Fitting an antibody to a charged and hydrophobic face of an OTU domain protein

A surface that mixes charged and oily side chains poses a double problem: a binder must cover the hydrophobic groups without stranding the charges, which lose their water as the interface closes. The target here, an OTU domain-containing protein from Acidobacteriota, presented such a surface, with methionine, tyrosine and tryptophan lying among basic residues and a pair of helical acids. The binder was an antibody Fv. All structures and binding outcomes described here came from computation, and none was measured.

Target sequence: MRSFDHDPIAVGKPNWLPLEMLLAPSECEDYMYMGRAGDIELYKHRWTRRYLNISSDGRCFYRLANGTYIEISRDEAIRHVSS

Starting antibody: VH: EVQLQESGPSLVKPSQTLSLTCSVTGDSITLDDLSWIRKFPGNKLEYMGYITIYGITFYHPSLKSRISITRDTSKNQYYLQLNSVTTEDTATYYCASDDFLVWGAGTTVTVSS VL: DIVLTQSPATLSVTPGDSVSLSCRASQSAGSYLHWYQQKSHESPRLLIKYASKLASGIPSRFSGSGSGTDFTLSINSVETEDFGMYFCQQDKNNTYTFGGGTKLEIK

Folding the sequences together gives this model.
């Protein structure tokens, strides 16, 4: 995906579905729901404190320092959040 | 290593807005989620709220109507505003890193006529 | 939000005693509870993360236990540098809270 500039918003009700479609139930417990940017859900890993960012259609994203999102593979996203 | 430093006025009058800055310094700064905490006279701590690296804020419910946490990523600074202060807002104010391993030294704010 | 209640409010001990500090949550915090020490004129210092994991550089006489609603910080053989305030804090949800603190003082 090309980068796009969407300010994240906090939402009252977490949307766990993109994470649940990507990870096993036990792995999902390691994340906090932190809000959404456009259709990208933001999940913070409790231990590494790094983010796993997943769109509603299951694509993973890395957020650059300038605030834009670049699509990355599932494996790249997992390496990022685990490192 | 990164360091955190709070700055702002030491005295604020009741009904005014308290405004504080947390500055991040150090080598190889990577911005992170940042928390604001205060310690009251009597040594009680209150978690005030935090801001994520994406700009989303989460506030303590008792402060939600009066608090605003913002950031300027180009300056490596975070800001706390607390509106309509009373003497009960007299406290030492801290900013802290997301993992709570790095804390500022704290800045004491007295709310008094 | 999750309200944390610490007890006792004050605990007076002699160096060498072993003590336990209690933190009770108003609803389950899972294991997402952390313990801090704060001495006079210092910033808080993380002791225990995730109920039972000792933070880096913290002496092994500190330990934590519990899950859900009942949590304990234990200090085996209190040393003079241990006197001060102790706080629990939870981050189970995105609305974090602190307990009211326990003062550990010399008897």
């Amino acid at each position: 995906m090309r980068s796009f500039d969407h300010d994240p918003i906090a939402v009252g009700k977490p949307n766990w579905l993109p994470l649940e479609m990507l990870l096993a139930p036990s792995e999902c417990e390691d994340y906090m729901y932190m809000g959404r940017a456009g259709d990208i859900e933001l999940y913070k890993h409790r231990w590494t404190r790094r983010y796993l960012n997943i769109s509603s259609d299951g694509r993973c994203f890395y957020r650059l320092a300038n605030g834009t999102y670049i699509e990355i593979s599932r494996d790249e996203a997992i390496r990022h959040v685990s490192s | 290593e990164v360091q955190l430093q709070e700055s702002g006025p030491s005295l604020v009058k009741p009904s005014q807005t308290l405004s504080l800055t947390c500055s991040v310094t150090g080598d190889s700064i990577t911005l992170d989620d940042l928390s604001w905490i205060r310690k009251f006279p009597g040594n009680k701590l209150e978690y005030m709220g935090y801001i994520t690296i994406y700009g989303i804020t989460f506030y303590h419910p008792s402060l939600k109507s009066r608090i605003s946490i913002t950031r300027d990523t180009s300056k490596n600074q975070y800001y706390l505003q607390l509106n309509s202060v009373t003497t009960e807002d007299t406290a030492t104010y801290y900013c802290a890193s997301d993992d709570f391993l790095v804390w500022g030294a704290g800045t004491t704010v007295t709310v008094s006529s | 939000d999750i309200v944390l209640t610490q007890s006792p409010a004050t605990l007076s001990v002699t160096p060498g005693d072993s003590v336990s500090l209690s933190c009770r949550a108003s609803q389950s915090a899972g294991s997402y509870l952390h313990w801090y020490q704060q001495k006079s004129h210092e910033s808080p210092r993380l002791l225990i993360k995730y109920a039972s994991k000792l933070a880096s550089g913290i002496p092994s006489r500190f330990s934590g236990s519990g899950s859900g609603t009942d949590f304990t910080l234990s200090i085996n053989s209190v040393e003079t540098e241990d006197f001060g305030m102790y706080f629990c804090q939870q981050d189970k949800n995105n609305t974090y809270t602190f307990g009211g603190g326990t003062k550990l003082e010399i008897k």

Binder residues are marked HC for the heavy chain or LC for the light chain, and unmarked residues belong to the target. Numbering runs sequentially along each chain and follows no antibody convention. Each trial was built on and compared with the best design so far, called the template.

The first trial was HC I53W + I56L, both in CDR-H2. HC Ile53 had rested on Tyr51, and HC Ile56 on Pro8, Ile9, Ala10 and Gly35. On prediction, the pair seemed to hurt binding, and the template stood. The tryptophan reached Arg63 as well as Tyr51, but the leucine lost Gly35, and neighbouring HC Tyr54 lost its hydrogen bond to Asn53. Added bulk or altered branching may have unsettled the loop, though neither substitution could be blamed separately.

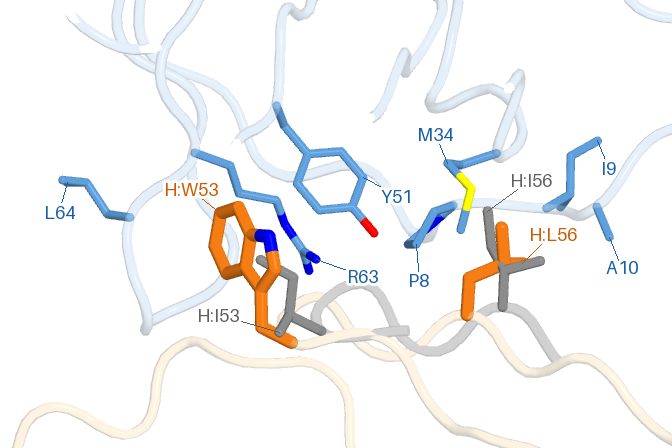
HC I53W + I56L near Pro8, Ile9, Ala10, Tyr51 and Arg63, with old side chains in gray, new ones in orange and target residues in blue. Only one of the repeated predictions is pictured each time, with dashes for its possible hydrogen bonds; the text goes by what most predictions agree on, which may be fewer bonds.

LC K53T + K92Y replaced two lysines. LC Lys53 in CDR-L2 had lain against Trp47, while LC Lys92 in CDR-L3 made a backbone hydrogen bond to Arg46. In this variant, predicted recognition of the target was intact but no better, so the template was unchanged. The tyrosine kept the backbone bond and packed against Arg46, whereas the threonine made no lasting contact. Hydrogen bonds also appeared from LC Tyr50 to the Trp47 backbone and from LC Tyr96 to Arg49. Gains and losses may have cancelled.

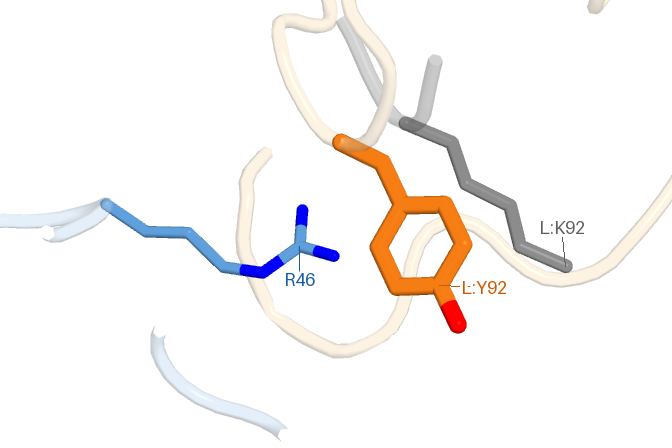
LC K92Y beside Arg46.

The tyrosine returned in LC G30R + K92Y. LC Gly30 in CDR-L1 had made no steady contact, and LC Lys92 had offered its backbone bond to Arg46. Computed binding went up, and the pair entered the template. LC Arg30 formed salt bridges with Glu29 and Asp30 and a hydrogen bond to the Glu29 backbone, while LC Tyr92 again covered Arg46. Nearby, LC Tyr32 gained a hydrogen bond to Asp30. Reaching the helical acids plausibly outweighed the new arginine's proximity to the like charge of Arg46, although neither substitution was tested alone.

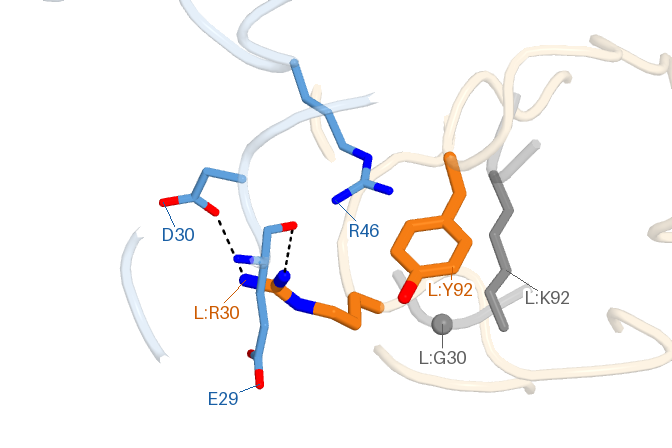
LC G30R + K92Y with Glu29, Asp30 and Arg46.

Next came LC Y32F + N94H. LC Tyr32 had been bonded to Asp30 and packed against Arg46, and LC Asn94 had hydrogen-bonded to the backbone of Tyr33. With these substitutions, modelled binding to the target rose, and both were carried forward. The phenylalanine gave up the bond to Asp30 but lay against Arg46 and Trp47. The histidine preserved the Tyr33 bond while adding contact with Met32 and Met34. The extra packing apparently compensated for several losses, including the salt bridge from LC Arg30 to Glu29, but the credit belonged to the pair.

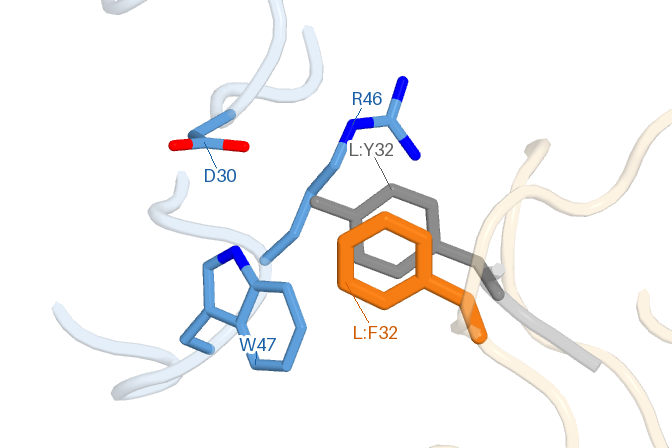
LC Y32F with Asp30, Arg46 and Trp47.

HC D99M altered a CDR-H3 aspartate that had only grazed Arg49. The predicted binding call was a gain, and the methionine joined the template. It packed against Arg49, while LC His94 slipped away from Met34. Removing an acid beside an arginine may look unpromising, but Arg49 already had partners in HC Asp98 and LC Asp91. A further carboxylate probably paid for shedding water with little return, whereas a flexible, nonpolar side chain could follow the arginine's surface.

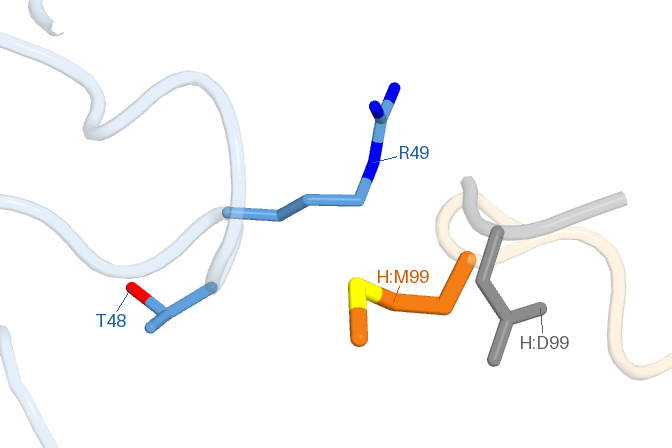
HC D99M beside Thr48 and Arg49.

LC N93G removed a CDR-L3 side chain from a position in only marginal contact with Met32. In the model, this seemed to weaken binding, and it was not kept. The glycine remained just as marginal, while HC Tyr54 exchanged contact with Phe4 for Tyr69. These contacts explained little. Glycine may have loosened the loop that positioned LC Tyr92 and LC His94.

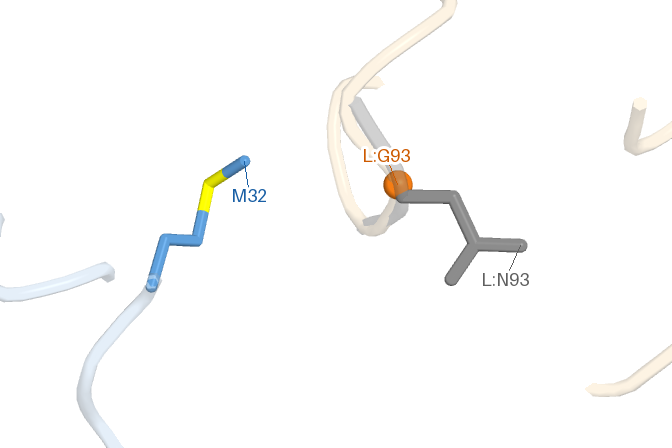
LC N93G near Met32.

In HC I53Q + L101A, the isoleucine had packed on Tyr51, and the CDR-H3 leucine had no regular contact with the target. Predicted recognition was poorer, and the template stayed. The glutamine still touched Tyr51 and added a backbone hydrogen bond to Arg63, while the alanine remained out of contact. HC Tyr54 lost Phe4 and HC Phe58 lost Val11. New polar contacts, including one from LC Tyr50 to Arg49, were evidently not enough, and this trial could not divide the cost between the substitutions.

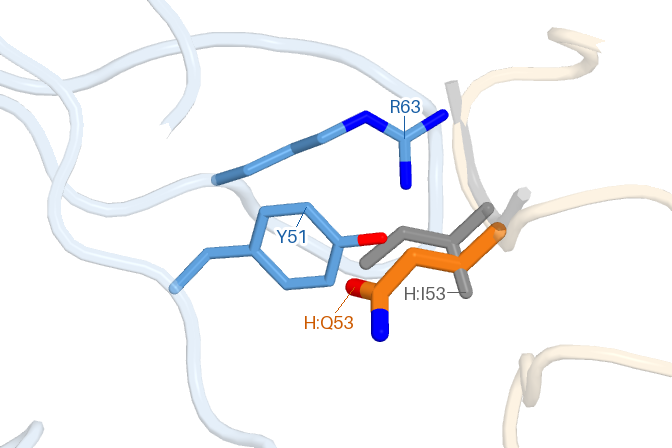
HC I53Q with Tyr51 and Arg63.

HC I56R replaced the isoleucine that now sat against Ile9 and Gly35. Computed binding went down sharply, and the substitution was discarded. The arginine touched only Ala10 and found no salt-bridge partner, and the neighbouring aromatics again let go of Phe4 and Val11. This largely nonpolar patch probably suited a compact hydrocarbon much better than a long, charged side chain.

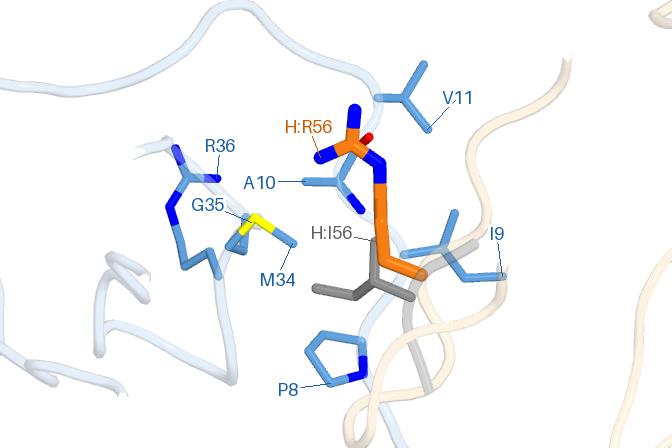
HC I56R among Ile9, Ala10, Val11, Gly35 and Arg36.

HC F100Y + LC R30Y placed a tyrosine in each chain. HC Phe100 had packed against Arg49, and LC Arg30 had engaged Asp30 and the Glu29 backbone. With both changes made, expected binding fell, so neither was retained. Neither tyrosine held a steady contact. HC Met99 also left Arg49, although HC Leu101, LC His34 and LC Tyr50 came into contact with it. The lost salt bridge and the rearrangement around Arg49 were both plausible causes.

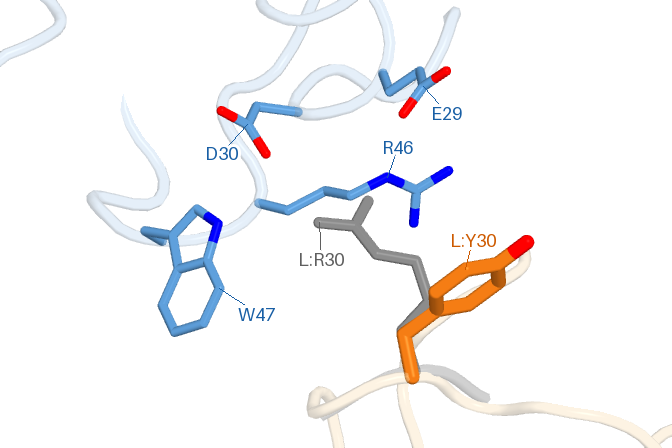
LC R30Y near Glu29, Asp30, Arg46 and Trp47.

HC L101A was then tried alone, shortening a leucine that made no steady target contact in the template. The computed call was a loss, and the leucine stayed. The alanine made no contact either, and the small shifts elsewhere offered no clear explanation. The leucine may have supported CDR-H3 or the pairing of the chains. This result also meant that the earlier decline with HC I53Q + L101A need not have come from the glutamine.

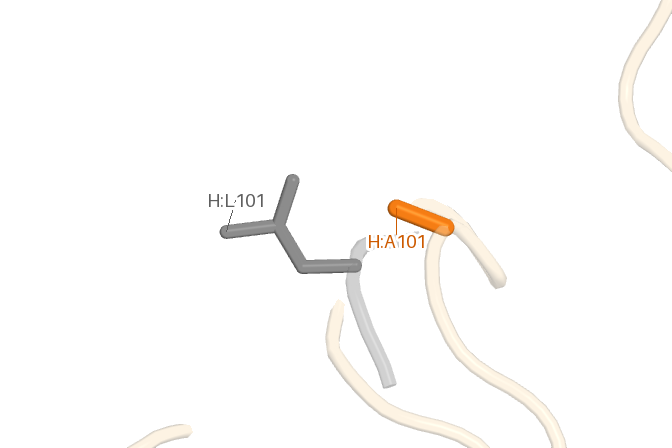
HC L101A, with no target residue close enough to be drawn.

LC D91V + Y92R changed adjacent CDR-L3 residues. LC Asp91 had formed a salt bridge with Arg49, and LC Tyr92 had both packed against Arg46 and bonded to it through the backbone. The modelled pair seemed to impair binding and was dropped. The valine merely brushed Met32 and Arg49. The arginine kept the backbone bond but replaced aromatic packing with a positive charge next to Arg46. Either change could have worsened the electrostatic match to this basic region.

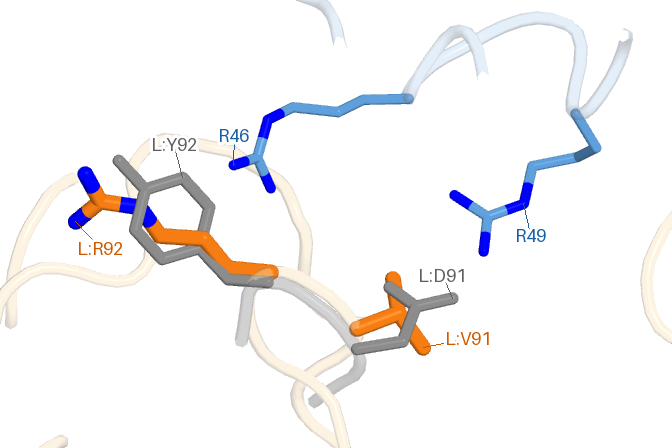
LC D91V + Y92R with Arg46 and Arg49.

HC L31S + LC D91E involved a CDR-H1 leucine that had just skimmed Arg63 and the aspartate paired with Arg49. Predicted recognition in this variant was weaker, leaving the template in place. The glutamate maintained the salt bridge, the serine made no steady contact, and the CDR-H2 contacts with Phe4 and Val11 disappeared. Conserving the charge thus did not guarantee the outcome, but the cost could have lain in the longer acid, the missing leucine or both.

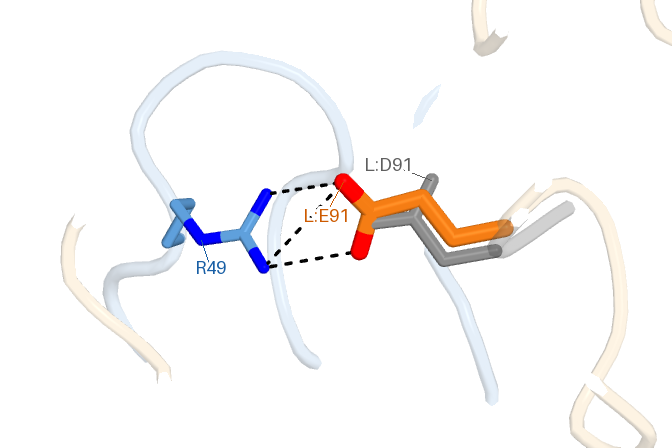
LC D91E beside Arg49.

HC D33Y replaced the CDR-H1 aspartate that formed a salt bridge with Lys44 and a hydrogen bond with Tyr51. Predicted binding dropped steeply, and the aspartate was kept. The variant could not be placed on the target with confidence, so no new contacts could be described. A large neutral ring probably both crowded this position and deprived Lys44 of a partner.

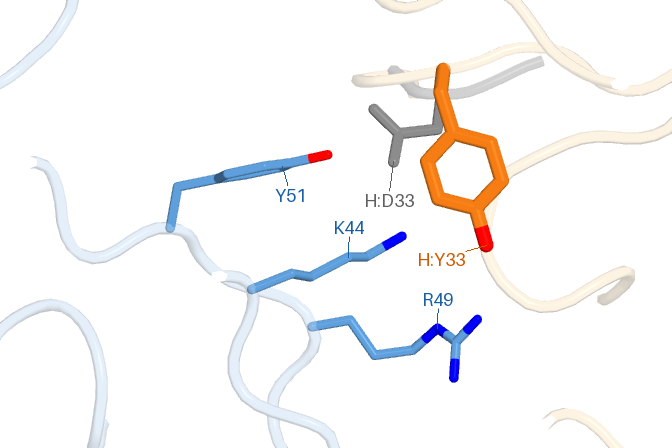
HC D33Y, laid onto the template's pose, with Lys44, Arg49 and Tyr51.

HC I29V trimmed a CDR-H1 residue that had no sustained contact with the target. With this substitution, computed binding stayed about where it was, and the template was retained. The valine also stayed clear of the target, and the loop presumably tolerated a slightly smaller side chain with the same branching.

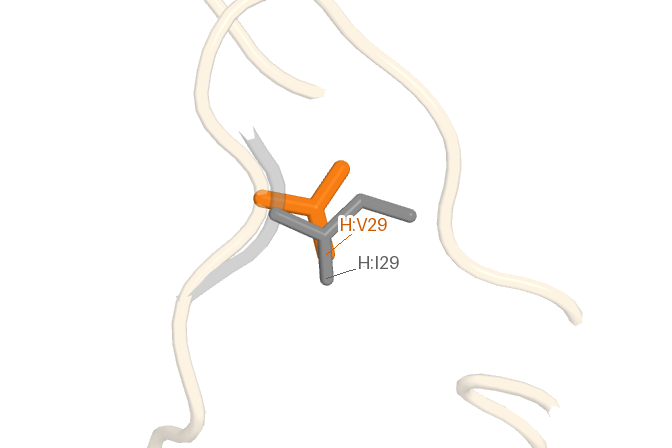
HC I29V, with no target residue near enough to be shown.

LC F32I + Y96I exchanged two aromatic residues for isoleucine. LC Phe32 had lain against Arg46 and Trp47, while LC Tyr96 in CDR-L3 had lightly touched Met32, Lys44 and Arg49. The predicted call was a large loss, and neither substitution was adopted. LC Ile32 still met Arg46 and Trp47, but LC Ile96 lost touch with the target. The modest change in contacts did not account for so large a decline. A flat ring may have fitted the arginine and tryptophan better, or LC Tyr96 may have braced the interface.

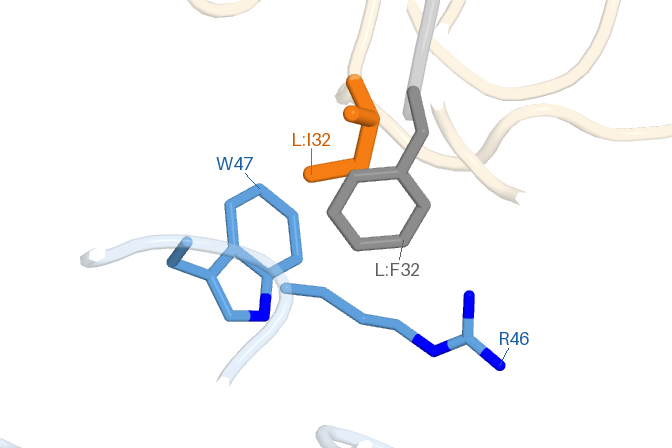
LC F32I with Arg46 and Trp47.

The best design overall carried HC D99M and LC G30R + Y32F + K92Y + N94H. It was predicted to bind far better than the starting antibody, with a confidently modelled interface.

Final antibody: VH: EVQLQESGPSLVKPSQTLSLTCSVTGDSITLDDLSWIRKFPGNKLEYMGYITIYGITFYHPSLKSRISITRDTSKNQYYLQLNSVTTEDTATYYCASDMFLVWGAGTTVTVSS VL: DIVLTQSPATLSVTPGDSVSLSCRASQSARSFLHWYQQKSHESPRLLIKYASKLASGIPSRFSGSGSGTDFTLSINSVETEDFGMYFCQQDYNHTYTFGGGTKLEIK

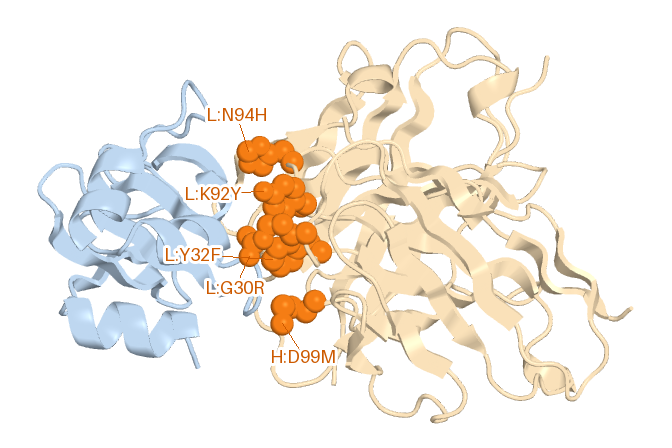
The whole final complex, with the target in pale blue, the binder in pale orange and the side chains that differ from the start as orange spheres.

For this target, the predictions favored well-placed charges surrounded by close packing. Aspartates at HC 33, HC 98 and LC 91 met Lys44 and Arg49, with HC Met99 and HC Phe100 covering the latter. LC Arg30 reached Asp30 and the Glu29 backbone. Aromatic residues at LC 32, LC 50 and LC 92 lay against Arg46 and Trp47, and LC His94 combined packing on Met32 with a bond to the Tyr33 backbone. In CDR-H2, HC Ile53 and HC Ile56 supplied compact hydrophobic contacts, HC Tyr50 and HC Phe58 covered Met34, and HC Tyr54 bonded to Asn53 while packing on Phe4, Leu42, Tyr51 and Arg63.

The predictions argued most strongly against tyrosine at HC 33, arginine at HC 56, and replacing the rings at LC 32 and LC 96 together. They also favored methionine over a further acid at HC 99, and disfavored trimming LC Asn93 or HC Leu101, even though those residues had little or no direct contact with the target.